# A minibinder against the active-site face of thioredoxin

The surface covered by this binder lay on a thioredoxin from Prevotellaceae, beside its active-site cysteines. Formed largely by loops, it presented a tryptophan and several isoleucines, together with a tyrosine, an arginine, acidic side chains and a polar stretch near the C-terminus. The binder was a helical miniprotein of 64 residues.

Target sequence: MMNAKEINHKEFEKLVGAGSLKDFTFAGSKPAIVDFYAPWCSYCTALAPIFEELAGKYGQVADFYKADIEASPELESKFNIRTIPTLLFAQAGAEPVLMLGTMNRQQLEEKIKEIFKL

Starting binder sequence: QDFEKLYRLVFAYIYLDPEYREALEEIIEEYLENEEDISEEIFINQLISFFDFVAHRLKRKLRQ

A model of the two together, with the target as the first chain:
Amino acid sequence: MMNAKEINHKEFEKLVGAGSLKDFTFAGSKPAIVDFYAPWCSYCTALAPIFEELAGKYGQVADFYKADIEASPELESKFNIRTIPTLLFAQAGAEPVLMLGTMNRQQLEEKIKEIFKL
Amino acid sequence: QDFEKLYRLVFAYIYLDPEYREALEEIIEEYLENEEDISEEIFINQLISFFDFVAHRLKRKLRQ
């Protein structure tokens, strides 16, 4: 069973939100983290098991999504993605945060707790 | 096929596109400002991922 959910552009708008970083309408019921990746990206592949593990650990308090930007180029354009893996942190009442996803497990866990105030 | 030619195009693209320049600058600055939290290995992986991304976008352009 996969703890992180694969989403396309339409699912992203329904589950995470719509708009740009500066004018974003959050749609989730919990804080959401999205892993933007591509199948050819080797470090994205290395990140995947870490992301899945943390999705299992924090899934009660945050939603974990993965989005393939080759399959959903609208997301690449919308967020001006210029490198991958790239992580989006979104939650109610705050401007979403976009950051580099090339982290080890400890760094990613600390960012999740810091940004989502866990 | 020419590995050297691809790399020259990659660097030209980064130089000419302000958003690619900003992305590269961010990778470098985050490492230099956070050396205690970002290891050299992570920094190198960030650079490799960035250059791979640019190369993939250039290859897409060449197919069009």

All structures and outcomes described here were computed, so a positive or negative effect reflects a prediction about the interface and not a measured affinity.

In the starting model, helix 3 of the binder ran across this surface. Its Asn45 lay against target Tyr43, its Gln46 hydrogen-bonded to target Thr102, and its Phe50 met target Thr83. Binder Phe53 sat among target Trp40, Ile69 and the loop from Ile81 to Ile84. Binder Arg57 formed salt bridges with target Glu70 and Glu76, and binder Arg60 also paired with Glu70. From helix 2, Glu19 and Tyr20 reached target Arg82.

In each round, a script made replacements in the working design, meaning the best design up to that point, and the variant was compared with it. Replacements always refer to binder residues.

## The face of helix 3 and its surroundings

Round 1 introduced Gln46Val/Phe50Arg, and the predicted effect was negative. Binder Gln46 had hydrogen-bonded to both the backbone and side chain of target Thr102, while Phe50 had rested on target Thr83 and bonded to it through the backbone. The variant could not be placed reliably on the target, so its contacts were unknown. Valine lacks a hydrogen-bonding side chain and arginine puts a charge where a ring had been, so either might have been responsible. The starting sequence remained the working design.

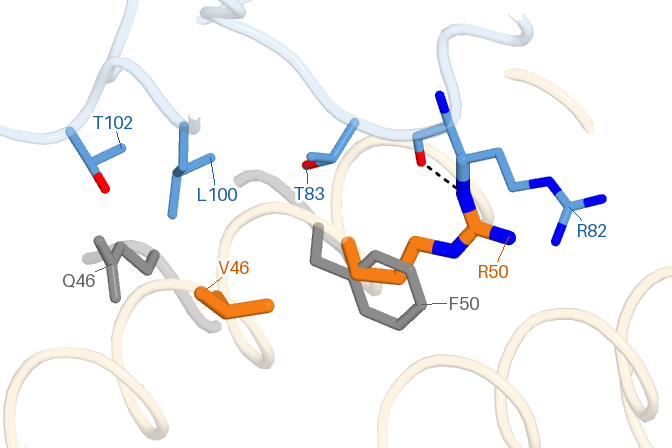
Gln46Val/Phe50Arg near target Arg82, Thr83, Leu100 and Thr102, with old side chains in gray, new ones in orange and target residues in blue. Dashes in these pictures mark polar contacts in a single prediction; the description keeps to bonds found in a majority of the models.

Round 2 made the single replacement Ile48Lys, with a positive predicted effect. The isoleucine had made no consistent contact, whereas the lysine lay against target Tyr43. Lysine can lay its methylene groups along an aromatic ring while keeping its charge in water, which may explain the gain. Although binder Ile27 lost its contact with target Leu100 in this model, Lys48 was carried forward.

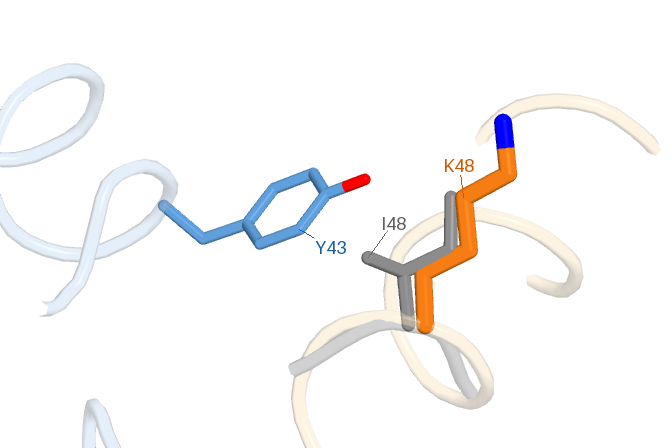
Ile48Lys beside target Tyr43.

For Asp37Tyr/Arg57Asn, in round 3, the predicted effect was strongly negative. Binder Asp37 had made a backbone hydrogen bond to target Gln107, and Arg57 had bridged target Glu70 and Glu76. No dependable model of the new complex emerged. A short, neutral asparagine could not have preserved those salt bridges, but its share of the loss could not be separated from that of the tyrosine. Both replacements were discarded.

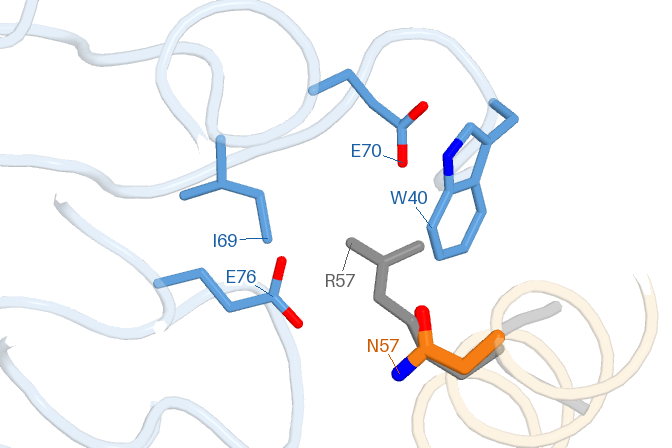
Arg57Asn with target Trp40, Ile69, Glu70 and Glu76.

Round 4 tested Glu19Ser/Ile42Gln, whose predicted effect was positive, and both entered the working design. At binder position 19, serine gave up a salt bridge with target Arg82 and contacts with target Asn80, but still touched the arginine and hydrogen-bonded to it. At position 42, isoleucine had only grazed target Thr102, Asn104 and Gln107, whereas glutamine formed a hydrogen bond to Gln107. An amide plausibly suited this polar patch, although the round did not isolate it. The backbone bond from binder Phe50 to target Thr83 also reappeared.

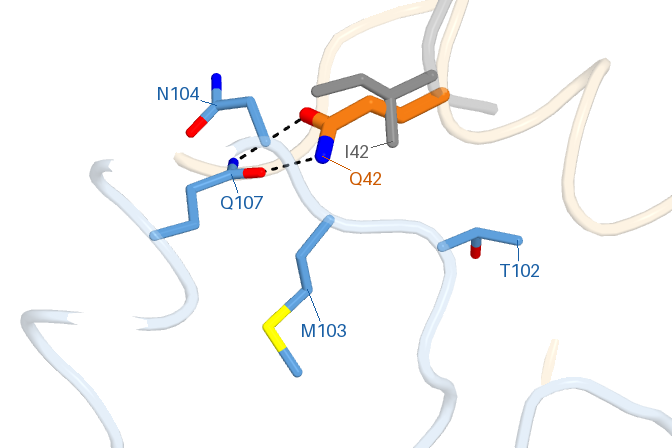
Ile42Gln beside target Thr102, Met103, Asn104 and Gln107.

## The surface from Tyr43 to Trp40 and Thr83 of the target

Tyr7Glu/Ser49Ala followed in round 5 and had a positive predicted effect. Neither residue at binder position 7 made lasting contact with the target. At position 49, alanine stayed against target Tyr43 but gave up the serine's hydrogen bond to the backbone of target Ile84. Elsewhere, binder Ala23 met target Arg82, and binder Gln42 gained a bond to the backbone of target Thr102. A small nonpolar group may have let the helix settle more favorably, though an indirect contribution from Glu7 was also possible. Both were kept.

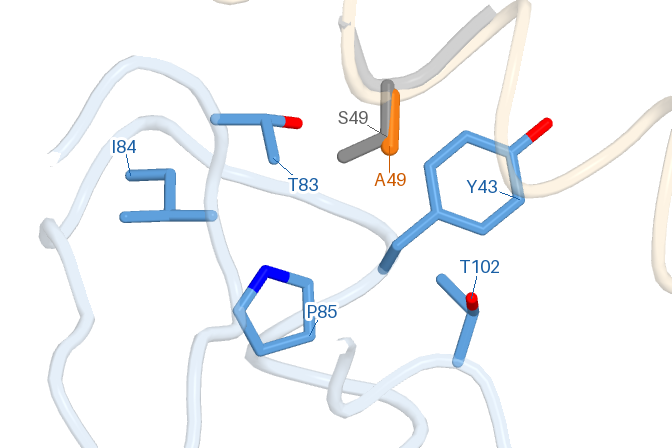
Ser49Ala among target Tyr43, Thr83, Ile84, Pro85 and Thr102.

In round 6, Phe53Gly/Arg60Thr gave a negative predicted effect and was set aside. The phenylalanine had lain among target Trp40, Ile69, Ile81, Arg82, Thr83 and Ile84, while glycine only brushed Trp40. Threonine at position 60 lost the salt bridge to target Glu70. Hydrogen bonds from binder Asp37, Gln42 and Gln46 also disappeared, suggesting that the disturbance extended to the far end of the interface.

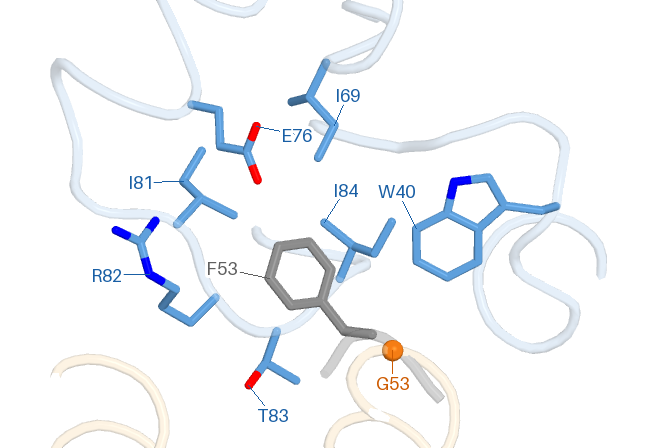
Phe53Gly with target Trp40, Ile69, Glu76 and Ile81 through Ile84.

Round 7 paired Ala49Leu/Phe50Leu, and the predicted effect was negative. Both leucines reached more of the target than their predecessors: Leu49 added target Thr83, Pro85 and Thr102, and Leu50 added target Arg82. However, the backbone bond from position 50 to target Thr83 was lost, as were hydrogen bonds from binder Asp37 and Gln42 and the packing of binder Ser19 against target Arg82. Extra bulk at position 49 may have propped the helix away from its other partners. The working design was unchanged.

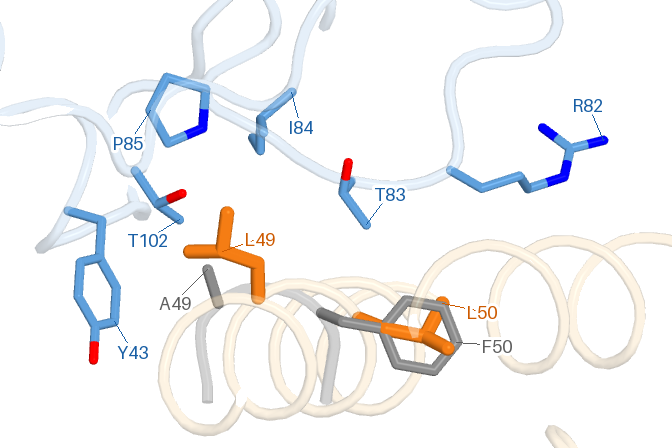
Ala49Leu/Phe50Leu against target Tyr43, Arg82 through Pro85, and Thr102.

With Ala23Phe/Phe53Asn, round 8 produced a strongly negative predicted effect, and neither was retained. Binder Phe23 extended beyond target Arg82 to Thr83 and Leu100. Binder Asn53 touched target Trp40 and hydrogen-bonded to Thr83 and the backbone of Ile84, but no longer packed against the isoleucines. The new polar bonds probably did not repay the loss of a buried ring, although crowding by Phe23 could also have mattered. Binder Ser19, Asp37 and Gln42 lost the same contacts as in round 7.

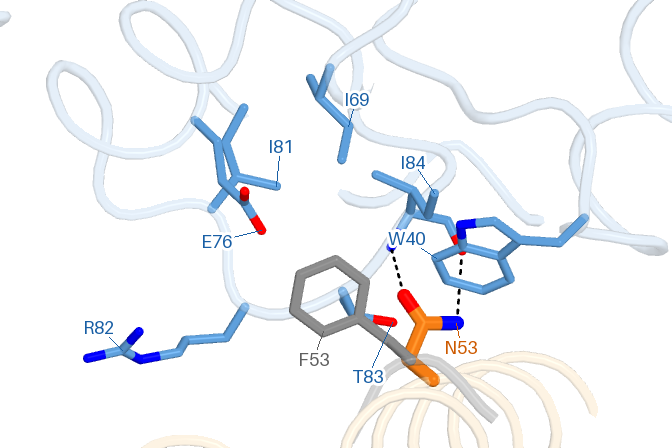
Phe53Asn among target Trp40, Ile69, Glu76 and Ile81 through Ile84.

## The flanks of the interface

Round 9 brought Ala23Leu/Glu35Pro. The predicted effect was positive, and both were adopted. Binder Leu23 kept the contact with target Arg82 and reached Thr83 as well, while position 35, in a binder loop, had no steady partner before or after. Better coverage of the target loop or a stiffer binder loop could have explained the gain. It came despite the loss of contacts from binder Asp37 to target Gln107 and from binder Gln46 to target Thr102.

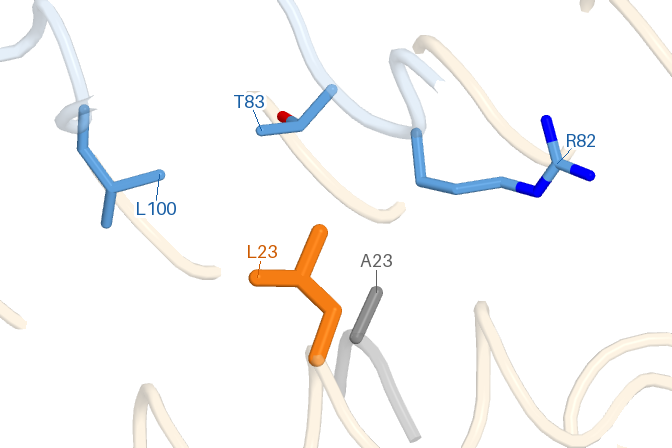
Ala23Leu beside target Arg82, Thr83 and Leu100.

The replacements of round 10, Gln42Ile/His56Lys, were about neutral in predicted effect. Isoleucine lost the hydrogen bonds to target Thr102 and Gln107, and lysine stayed against target Trp40 without the histidine's hydrogen bond. Binder Arg60 lost its salt bridge to target Glu70, while binder Asp37 regained its bond to target Gln107. The contacts did not readily explain why these losses cost so little. The working design stayed as it was.

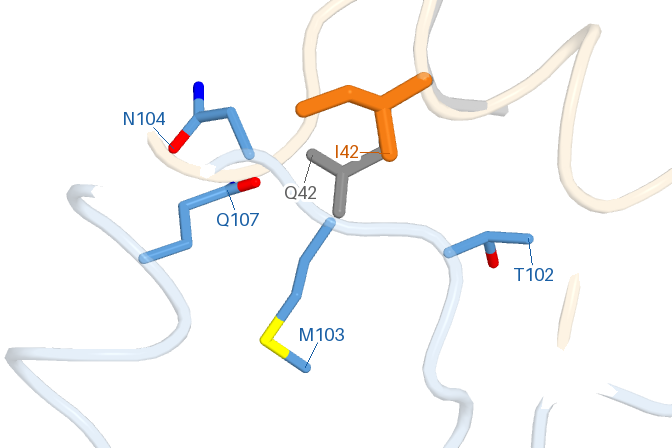
Gln42Ile near target Thr102, Met103, Asn104 and Gln107.

Round 11 examined Gln46Asn/Arg57Ile, for which the predicted effect was strongly negative. Binder Asn46 remained on target Leu100 and added a hydrogen bond to Thr102, although binder Ile27 parted from Leu100. Ile57 scarcely reached target Glu76 and could form neither of the arginine's salt bridges. Binder Arg60 picked up Glu76, evidently without rescuing the variant. As in round 3, removing a charge that faced the glutamates was a likely cause, and the pair was dropped.

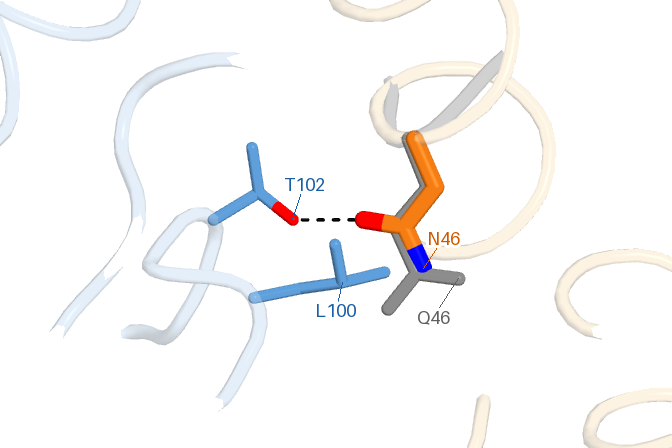
Gln46Asn with target Leu100 and Thr102.

In round 12, Glu30Asn/Gln42Ile had an essentially neutral predicted effect and was not carried forward. Binder position 30 had no regular target contact in either form. Ile42 traded the glutamine's hydrogen bonds for packing against target Met103 and Gln107. Binder Asp37 again recovered its backbone bond, and Phe53 lost touch with target Ile69. Together with round 10, this suggested that position 42 tolerated either side chain, and cautioned against crediting glutamine alone for round 4.

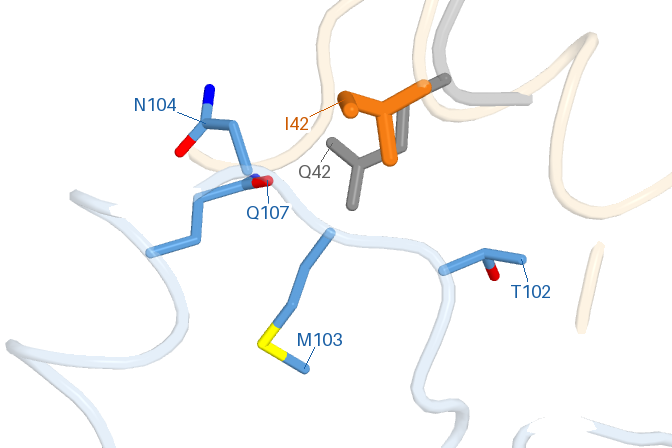
Gln42Ile alongside target Thr102, Met103, Asn104 and Gln107.

## The target's Arg82 loop and its neighbors

Round 13 tried Phe53Leu alone, and its predicted effect was strongly negative. Leucine still touched target Trp40, Arg82 and Thr83, but did not reach Ile69, Ile81 or Ile84. With no accompanying replacement, the loss could be assigned to position 53. Hydrophobicity alone was apparently insufficient, and the site seemed to favor the reach and flat face of the ring. The contacts did not explain why the glycine variant of round 6 had suffered less. Phe53 stayed.

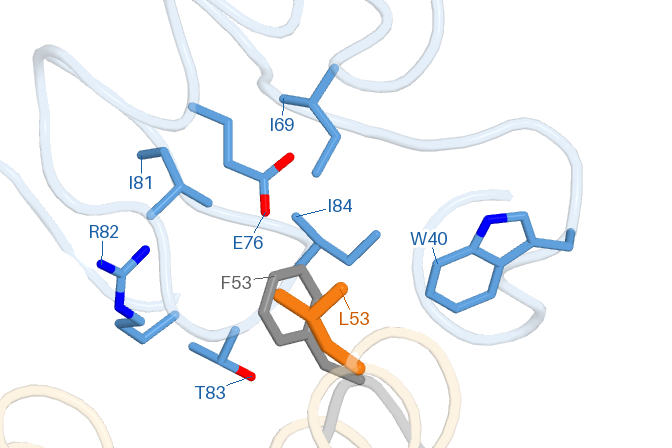
Phe53Leu surrounded by target Trp40, Ile69, Glu76 and Ile81 through Ile84.

Tyr20Glu/Phe50Tyr, in round 14, had a large negative predicted effect and was rejected. Binder Glu20 formed a salt bridge with target Arg82 where tyrosine had lain against it, and Tyr50 kept the contact with target Thr83. Binder Asp37, Gln46 and His56 gained contacts, but Ser19 ceased to pack against target Arg82 and binder Arg57 lost target Glu70. An exposed ion pair may have been a poor substitute for a ring against the arginine, or the new hydroxyl may have been hard to accommodate.

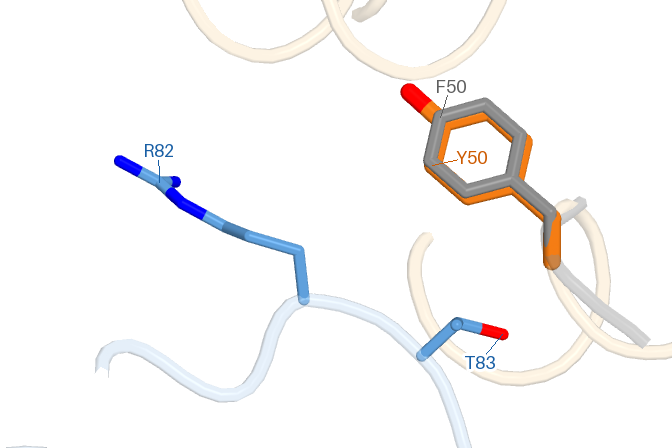
Phe50Tyr next to target Arg82 and Thr83.

Round 15 combined Ala49Ile/Arg57Lys, with a strongly negative predicted effect. Lysine preserved the salt bridges to target Glu70 and Glu76. Ile49 added a contact with target Thr102, as did binder Gln46, but binder Lys48 left target Tyr43, Phe50 left target Thr83, and Gln42 lost its bond to the target backbone. As in round 7, this suggested crowding at position 49, although lysine might also have been an imperfect substitute for arginine. Neither was kept.

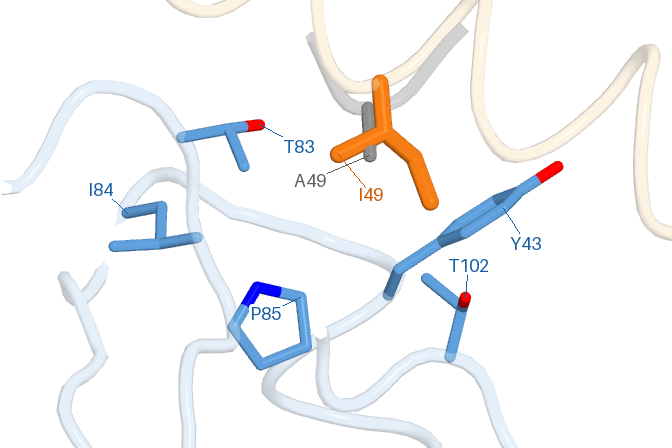
Ala49Ile among target Tyr43, Thr83, Ile84, Pro85 and Thr102.

Round 16 introduced Asn45Ala/Phe50His, and the predicted effect was positive. Alanine retained the asparagine's contact with target Tyr43. Histidine stayed against target Thr83 and added a hydrogen bond to the backbone of Arg82. Binder Glu26 gained a salt bridge to that arginine, and the bond to it from binder Ser19 became a backbone hydrogen bond. A compact ring able to hydrogen-bond may have suited this loop, though Ala45 could have shared the credit. Both joined the working design.

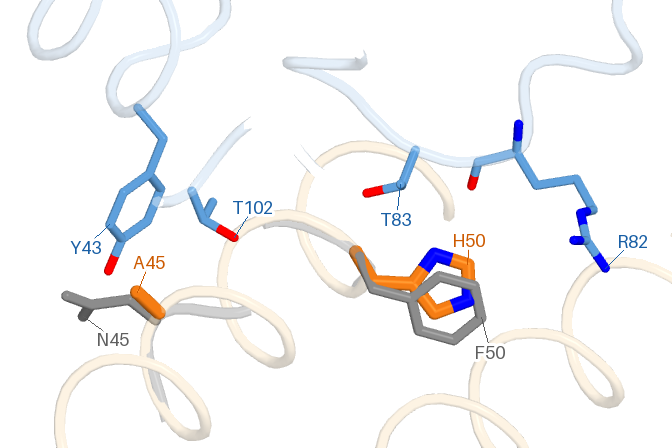
Asn45Ala/Phe50His with target Tyr43, Arg82, Thr83 and Thr102.

## The interface as a whole

The design from round 16 was the best overall, and its predicted interface was confident and far better than that of the start. It carried Tyr7Glu/Glu19Ser/Ala23Leu/Glu35Pro/Ile42Gln/Asn45Ala/Ile48Lys/Ser49Ala/Phe50His.

Final binder sequence: QDFEKLERLVFAYIYLDPSYRELLEEIIEEYLENPEDISEEQFIAQLKAHFDFVAHRLKRKLRQ

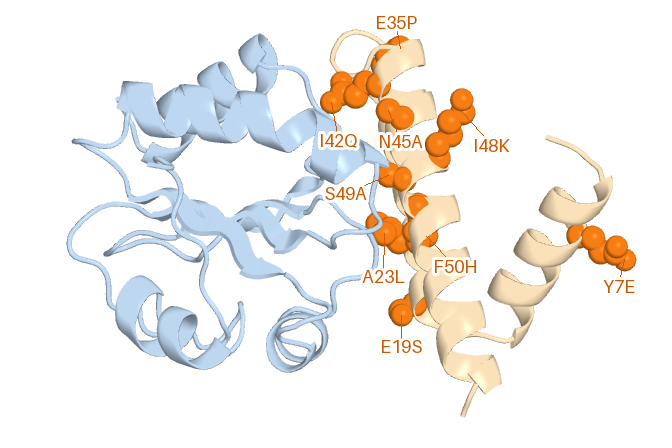
The final complex, with the target in pale blue, the binder in pale orange and side chains that differ from the start as orange spheres.

The predictions favored a binder anchored by Phe53, with its ring set among target Trp40, Ile69, Ile81 and Ile84, and by Arg57 facing target Glu70 and Glu76. Against target Tyr43, they favored lysine at binder position 48 and small side chains at 45 and 49. Around target Arg82 and Thr83, the preferred binder combined packing from Tyr20, Leu23 and His50 with polar bonds from Ser19, Glu26 and His50. Binder Gln46 lay against target Leu100, and position 42 accepted glutamine or isoleucine. Only the preferences at positions 48 and 53 were tested singly, so the others remained inferences from paired replacements.

The predictions disfavored removing the ring at position 53. Less certainly, they disfavored replacing Arg57, placing a bulky aliphatic group at 49, shortening Gln46, exchanging Tyr20 for glutamate, or putting arginine, leucine or tyrosine at 50.